Designing a minibinder against a bacterial carrier domain

The target was a bacterial carrier domain-containing protein: MQDRIRAVMAQIFNVEAGSITADSSPETIERWDSLRHMQLVLAMEEEFGITFSDDDIPELLSLRAIEESIGQLAP

The starting design was an 89-residue minibinder: PSIVEKVIELFENEGEFSIKEFLEELKDLAEELEEDDEELSSIAYELVEEMIEQLEIIFESSSYSDEKRKRIMRYLSEKGKEFLEEAEQ

Co-folded model of the target and the binder:
Amino acid sequence: MQDRIRAVMAQIFNVEAGSITADSSPETIERWDSLRHMQLVLAMEEEFGITFSDDDIPELLSLRAIEESIGQLAP
Amino acid sequence: PSIVEKVIELFENEGEFSIKEFLEELKDLAEELEEDDEELSSIAYELVEEMIEQLEIIFESSSYSDEKRKRIMRYLSEKGKEFLEEAEQ
């Protein structure tokens, strides 16, 4: 799961997947702006077959937070 | 036709005048602030231009459905409005 999330993040933010840690966030990844955040959210919904709540989307601000949310929503 | 006009047409079909109103509100607010707070006015104009550029990216991508474009635009407009409201304080 975590490697799949990291691969999507690397693609969306145009960085090396190996550079992404559990604490990576918009403060550590410069390309992580509002547009790319929504692109990331939509890509993960497609990858994992889930739908994030609009209320949760602003809180998906690290790999750890994203993994936790997907784990709660995925079958 | 401009990218803004294309986005407005998309939202009009789905009752999404809010993005057009939001951009107009941001522009009006920036104009109002020019005399009182030049820095905030400049930030507001930059936000409008950034949102137009973001809409161009979304509109040029053929991989997004209209539903996905709508979710992206709604999120971006809400973030822009929140940012400007905070700066107004």
């Amino acid at each position: 799961m975590q490697d799949r999330i990291r691969a999507v993040m690397a693609q969306i933010f145009n960085v090396e997947a190996g550079s992404i840690t559990a604490d990576s966030s918009p403060e550590t990844i410069e390309r992580w702006d509002s547009l790319r955040h929504m692109q990331l959210v939509l890509a993960m919904e497609e990858e994992f077959g889930i739908t994030f709540s609009d209320d949760d989307i602003p809180e998906l601000l690290s790999l750890r937070a994203i993994e936790e949310s997907i784990g709660q929503l995925a079958p | 036709p401009s990218i803004v006009e294309k986005v407005i047409e998309l939202f009009e079909n789905e009752g999404e005048f809010s993005i057009k109103e939001f951009l107009e509100e941001l522009k009006d607010l920036a104009e109002e602030l020019e005399e009182d707070d030049e820095e905030l006015s400049s930030i507001a104009y930059e936000l409008v231009e950034e949102m137009i550029e973001q809409l161009e990216i979304i509109f040029e991508s053929s991989s997004y459905s209209d539903e996905k474009r709508k979710r992206i635009m709604r999120y971006l407009s809400e973030k822009g409005k929140e940012f400007l409201e905070e700066a107004e304080q």

Every structure and outcome here was computed, and none was measured in an assay.

We began with K68L/R71F, in the binder's fourth helix. Lys68 had rested against the target's Leu42, and Arg71 had formed salt bridges with its Glu45 and Asp54. Relative to the starting design, our reference, the variant was predicted to bind far worse. It had no reliable pose, so there were no new contacts to read. Phenylalanine cannot pair with acids, which may explain the loss, although Leu68 could have contributed.

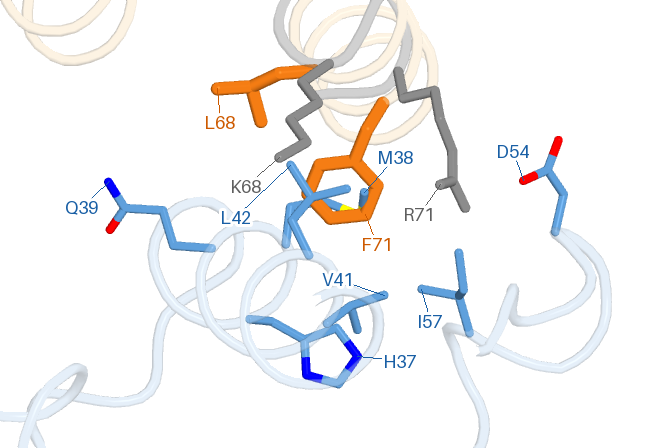
K68L/R71F laid onto the earlier pose, with old side chains gray, new ones orange and target residues, including Leu42 and Asp54, blue. Throughout, dashed lines are the polar contacts of just the one model drawn; the text counts only contacts that most of the models share.

Next came I72Y/Y75R, on the same helix. Ile72 had touched the target's Met38 and Leu42, while Tyr75 had lain across its Ser34, His37, Met38 and Ile57. With these swaps present, predicted binding was greatly diminished. The binder could not be placed with confidence. Tyrosine may have been too bulky at 72, and arginine's charge may have suited the largely nonpolar patch at 75 poorly.

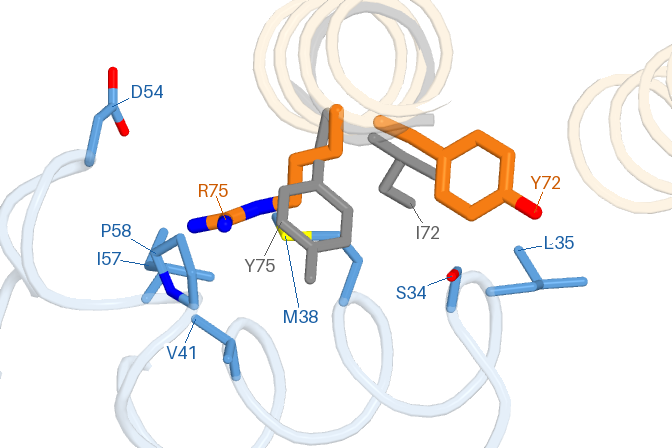
I72Y/Y75R laid onto the earlier pose, near the target's Leu35, Met38 and Ile57.

In Q54V/L76D, both old residues had met the target's Leu35, Gln54 from the third helix and Leu76 from the fourth, and Leu76 had also touched Ser34. With the pair installed, we had what was expected to be a much inferior binder. No dependable pose emerged. Pressing aspartate against a leucine would bury a charge, one plausible cause.

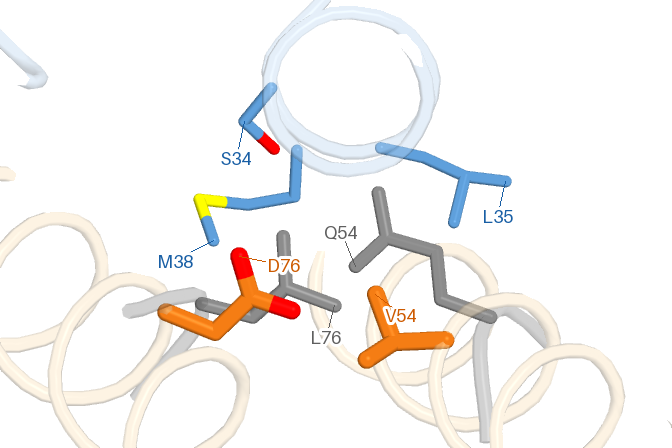
Q54V/L76D beside the target's Ser34, Leu35 and Met38.

I57Q/R71P replaced the binder's Ile57, another neighbor of the target's Leu35, and the salt-bridging Arg71. When binding was computed, the pair hurt it badly. The pose was again uncertain. Proline removes the charge and tends to break a helix, while glutamine makes a greasy contact polar, so either might have been responsible.

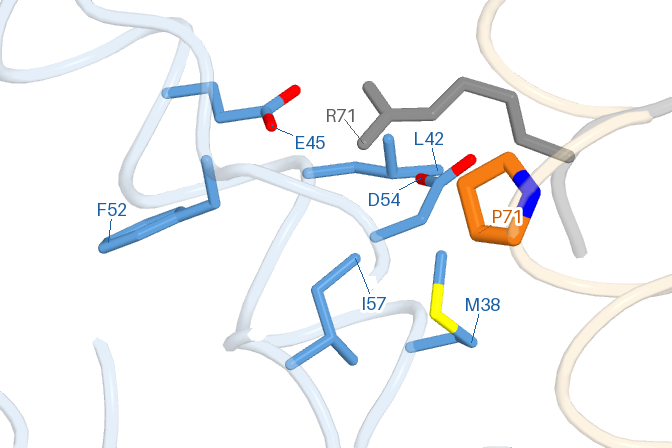
R71P laid onto the earlier pose, near the target's Glu45 and Asp54.

The following round tried F17L/R74I. The binder's Phe17, in a loop, had made no lasting contact, and its Arg74 had paired with the target's Asp54. The prediction was that this variant would outperform the reference, so it took over that role. Neither new residue touched the target steadily. The contacts did not explain the gain, but the bridge from 74 was apparently dispensable.

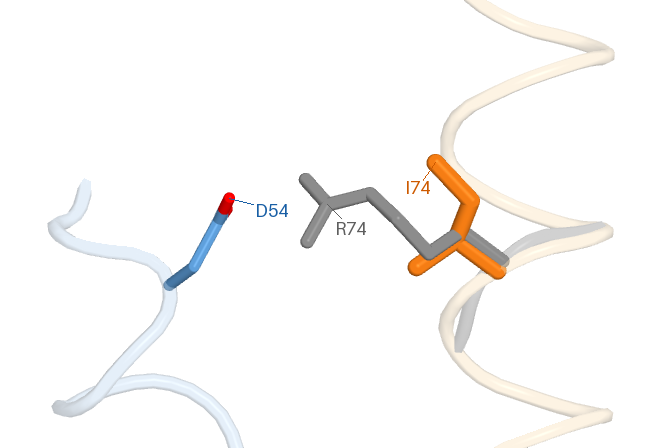
R74I near the target's Asp54.

Then came Y64L/Y75F. Tyr64, in a binder loop, had hydrogen-bonded to the target's Gln39 and leaned on Leu42, and Tyr75 had covered the patch around the target's His37 and Met38. These swaps made the binder far weaker in the prediction, and left it without a credible pose. Leucine could not supply the hydrogen bond, though the hydroxyl lost at 75 might also have mattered.

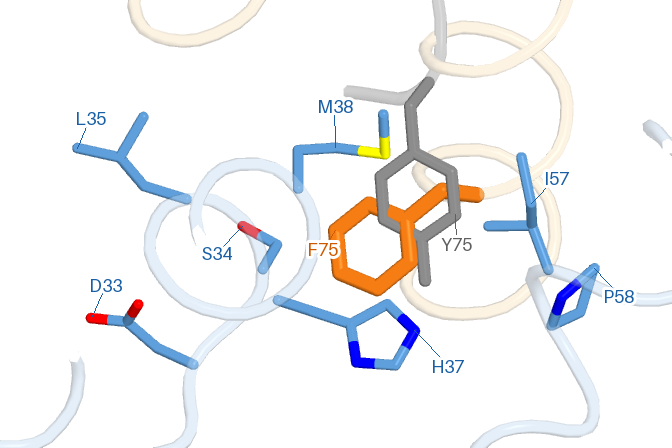
Y75F beside the target's Ser34, His37, Met38 and Ile57.

In Q54Y/L76Q, the outgoing Gln54 had touched the target's Leu35, and Leu76, in this reference, its Ser34. Compared with the reference, the variant was predicted to bind much worse. Its position on the target was unresolved. A ring at 54 may have crowded the interface, or glutamine may have been too polar at 76.

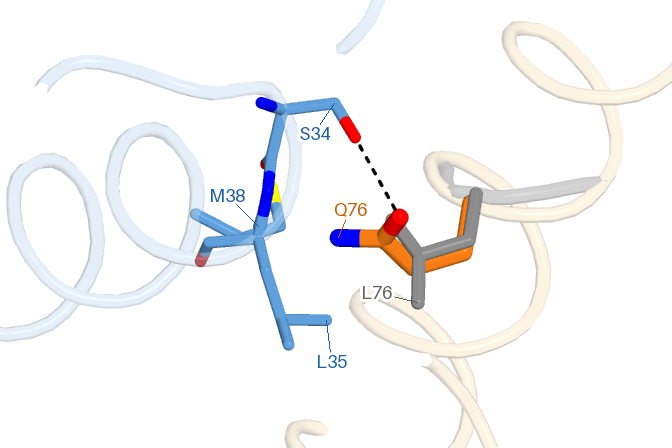
L76Q near the target's Ser34, Leu35 and Met38.

Y64F/I72V made two small trims. Tyr64 had contacted the target's Gln39 and Leu42, and Ile72 its Met38 and Leu42. In their presence, modelled binding fell sharply, with no trustworthy pose. Only a hydroxyl and a methylene had gone, which suggested that the hydrogen bond to Gln39, a snug fit at 72, or both were important.

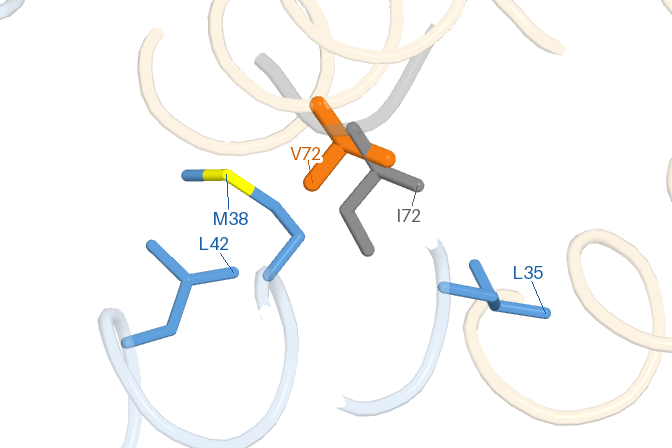
I72V beside the target's Leu35, Met38 and Leu42.

With Q54F/K79S we exchanged Gln54, which sat against the target's Leu35, and Lys79, which only grazed its Ser34 from the fourth helix. The resulting binder was expected to prove far inferior, and it found no convincing placement. Since Lys79 had made so little contact, suspicion fell on the ring at 54, though a leucine neighbor would ordinarily welcome one.

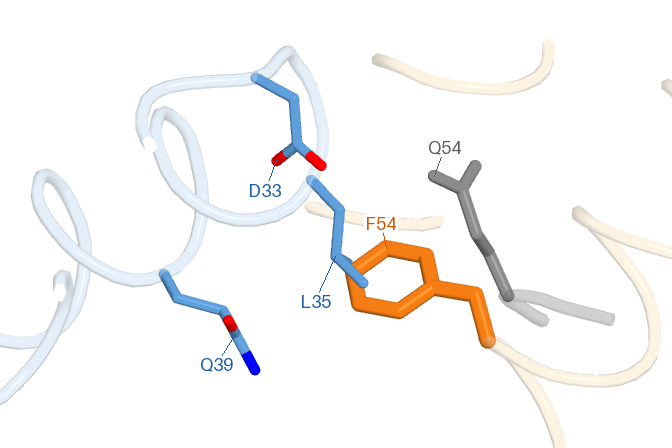
Q54F laid onto the earlier pose, near the target's Asp33, Leu35 and Gln39.

K68M/L76Y altered Lys68, lying on the target's Leu42, and Leu76, lying on its Ser34. Binding was evaluated computationally, and the swaps did it great harm. There was no firm pose to inspect. Methionine resembles the stalk of lysine, so the bulk of Tyr76 seemed the likelier problem, but the two were not separated.

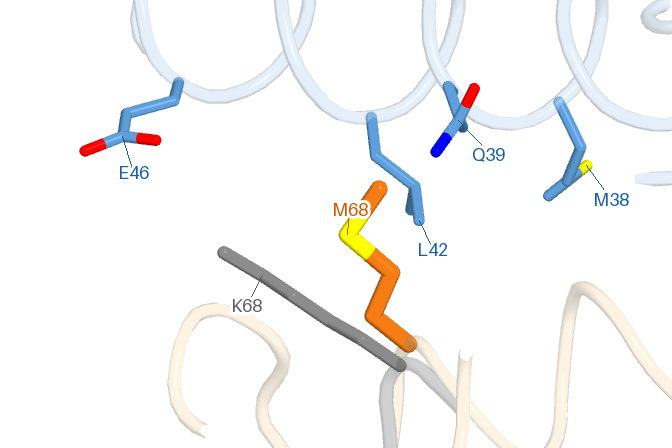
K68M laid onto the earlier pose, near the target's Leu42 and Glu46.

We turned to I58E/R71F. Ile58, on the third helix, had touched the target's Leu35, and Arg71 in this reference had lain along Met38 and Leu42 while bridging to Glu45 and Asp54. The reference was predicted to remain much the better binder. The variant had no settled pose. It put an acid against a leucine and took a positive charge away from acids, and both could have been costly.

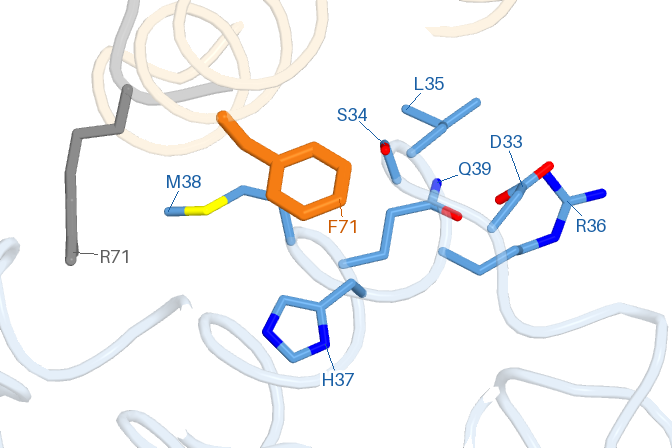
R71F laid onto the earlier pose, with the target's Leu35, Met38 and Gln39 among the residues drawn.

D28P/K68Q followed. Asp28, in the binder's second helix, had no regular contact with the target, and Lys68 still rested on the target's Leu42. This pair made the binder bind better in the prediction, and it became the reference. Gln68 kept the Leu42 contact, and Pro28 stayed out of the interface. The binder's Tyr75 now reached the target's Pro58, and Leu76 regained Leu35, although the binder's Glu50 came close to the like-charged Asp33. Better seating of the fourth helix may have been the reason, but neither swap could be credited alone.

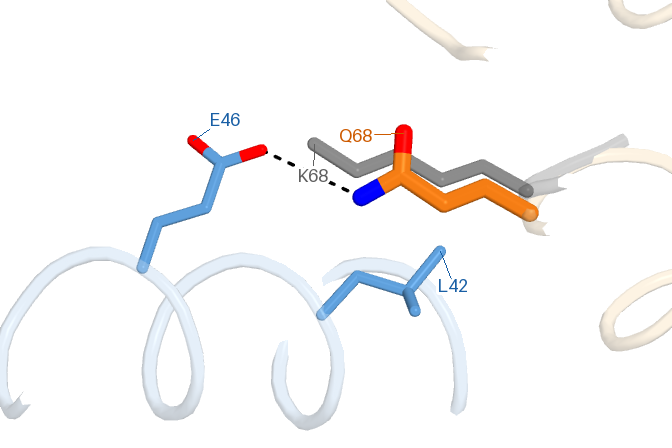
K68Q beside the target's Leu42 and Glu46.

In Q54I/I72V, the old Gln54 had touched the target's Leu35, and Ile72 its Leu42. Against the new reference, predicted binding was far worse. Here the model did place the binder, in a shifted pose. Ile54 met the target's Ser34, and Val72 touched Met38 and Leu42. The binder's Glu50 left Asp33 and hydrogen-bonded to Ser34, its Ile57 touched Leu35, and its Arg71 bonded to the backbone of Phe52. But Tyr75 lost the target's Ser34 and His37, so the new contacts apparently did not make up for unseating that ring.

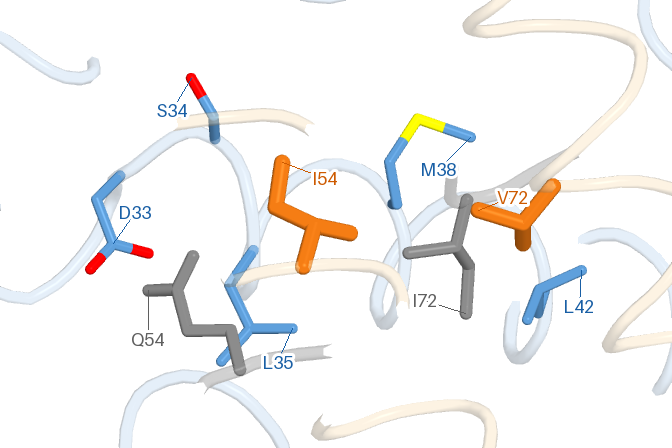
Q54I/I72V near the target's Ser34, Leu35, Met38 and Leu42.

Another round tested R71K/Y75M. Arg71 had bridged to the target's Glu45 and Asp54, and Tyr75 had spanned its Ser34, His37, Met38, Ile57 and Pro58. With these swaps, computed binding appeared severely diminished, and no pose was well supported. Lysine kept the charge but lacked arginine's reach and forked tip, while methionine lacked a flat ring, so shape may have mattered at either site.

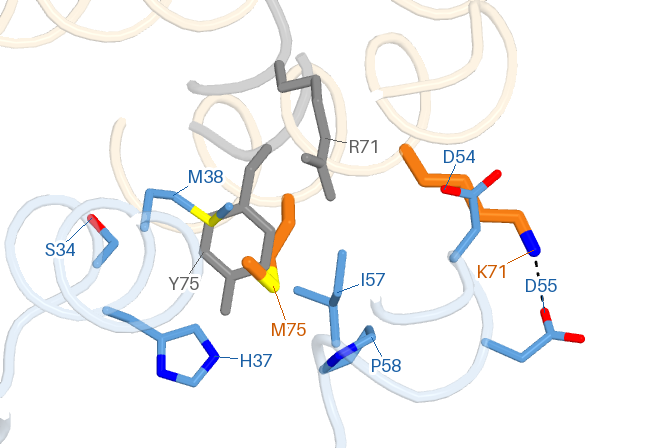
R71K/Y75M near the target's His37, Met38, Asp54 and Ile57.

Q68K/L76Y changed Gln68, on the target's Leu42, and Leu76, on its Ser34 and Leu35. Once they were installed, the binder was expected to be far poorer, and its placement was unreliable. Earlier references had docked well with Lys68, so this pointed again to crowding by Tyr76.

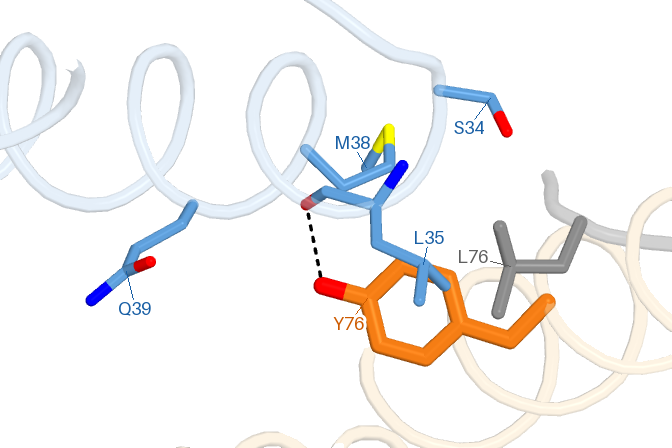
L76Y beside the target's Ser34, Leu35 and Met38.

R69K/I74R changed fourth-helix residues that had both lacked a persistent target contact. When binding was modelled, the pair helped it, and the variant became the reference. Lys69 made no steady contact. Arg74 restored its salt bridge to the target's Asp54, while Arg71 gave up that partner and kept Glu45. Giving each acid its own arginine may have helped, but removing Arg74 had also accompanied a gain, so its contribution remained uncertain.

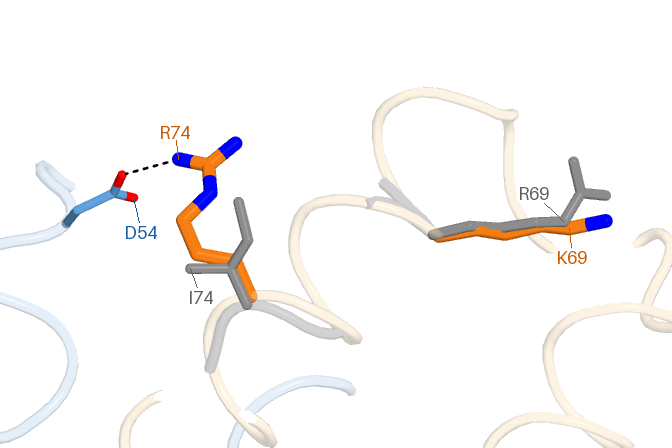
R69K/I74R, with the target's Asp54 drawn.

That was the best design overall, carrying F17L/D28P/K68Q/R69K, with a confidently modelled interface and far better predicted binding than the start: PSIVEKVIELFENEGELSIKEFLEELKPLAEELEEDDEELSSIAYELVEEMIEQLEIIFESSSYSDEQKKRIMRYLSEKGKEFLEEAEQ

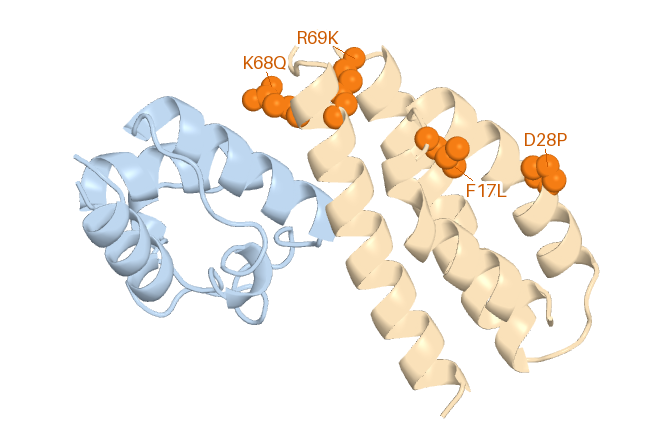
The whole final complex, with the target pale blue, the binder pale orange and side chains that differ from the start as orange spheres.

So what did this target want? The predictions favored nonpolar cover for its Leu35, Met38 and Leu42, bordered by polar partners. On the binder, that meant Tyr75 across the patch from Ser34 to Pro58, Ile72 on Met38 and Leu42, and medium-sized aliphatic side chains at 58 and 76 against Leu35, with glutamine beside them at 54. They favored Tyr64, whose hydroxyl reached the target's Gln39, and Arg71 facing Glu45. There was more latitude at 68, where glutamine or lysine could rest on Leu42, and at 74, where an arginine for the target's Asp54 seemed optional.

They disfavored acids facing the target's Leu35, extra bulk at binder positions 72 and 76, aromatic or branched replacements for Gln54, and even conservative changes at 64, 71, 72 and 75. Because swaps always came in pairs, these were inferences about individual positions, but every predicted gain left that central set of side chains intact.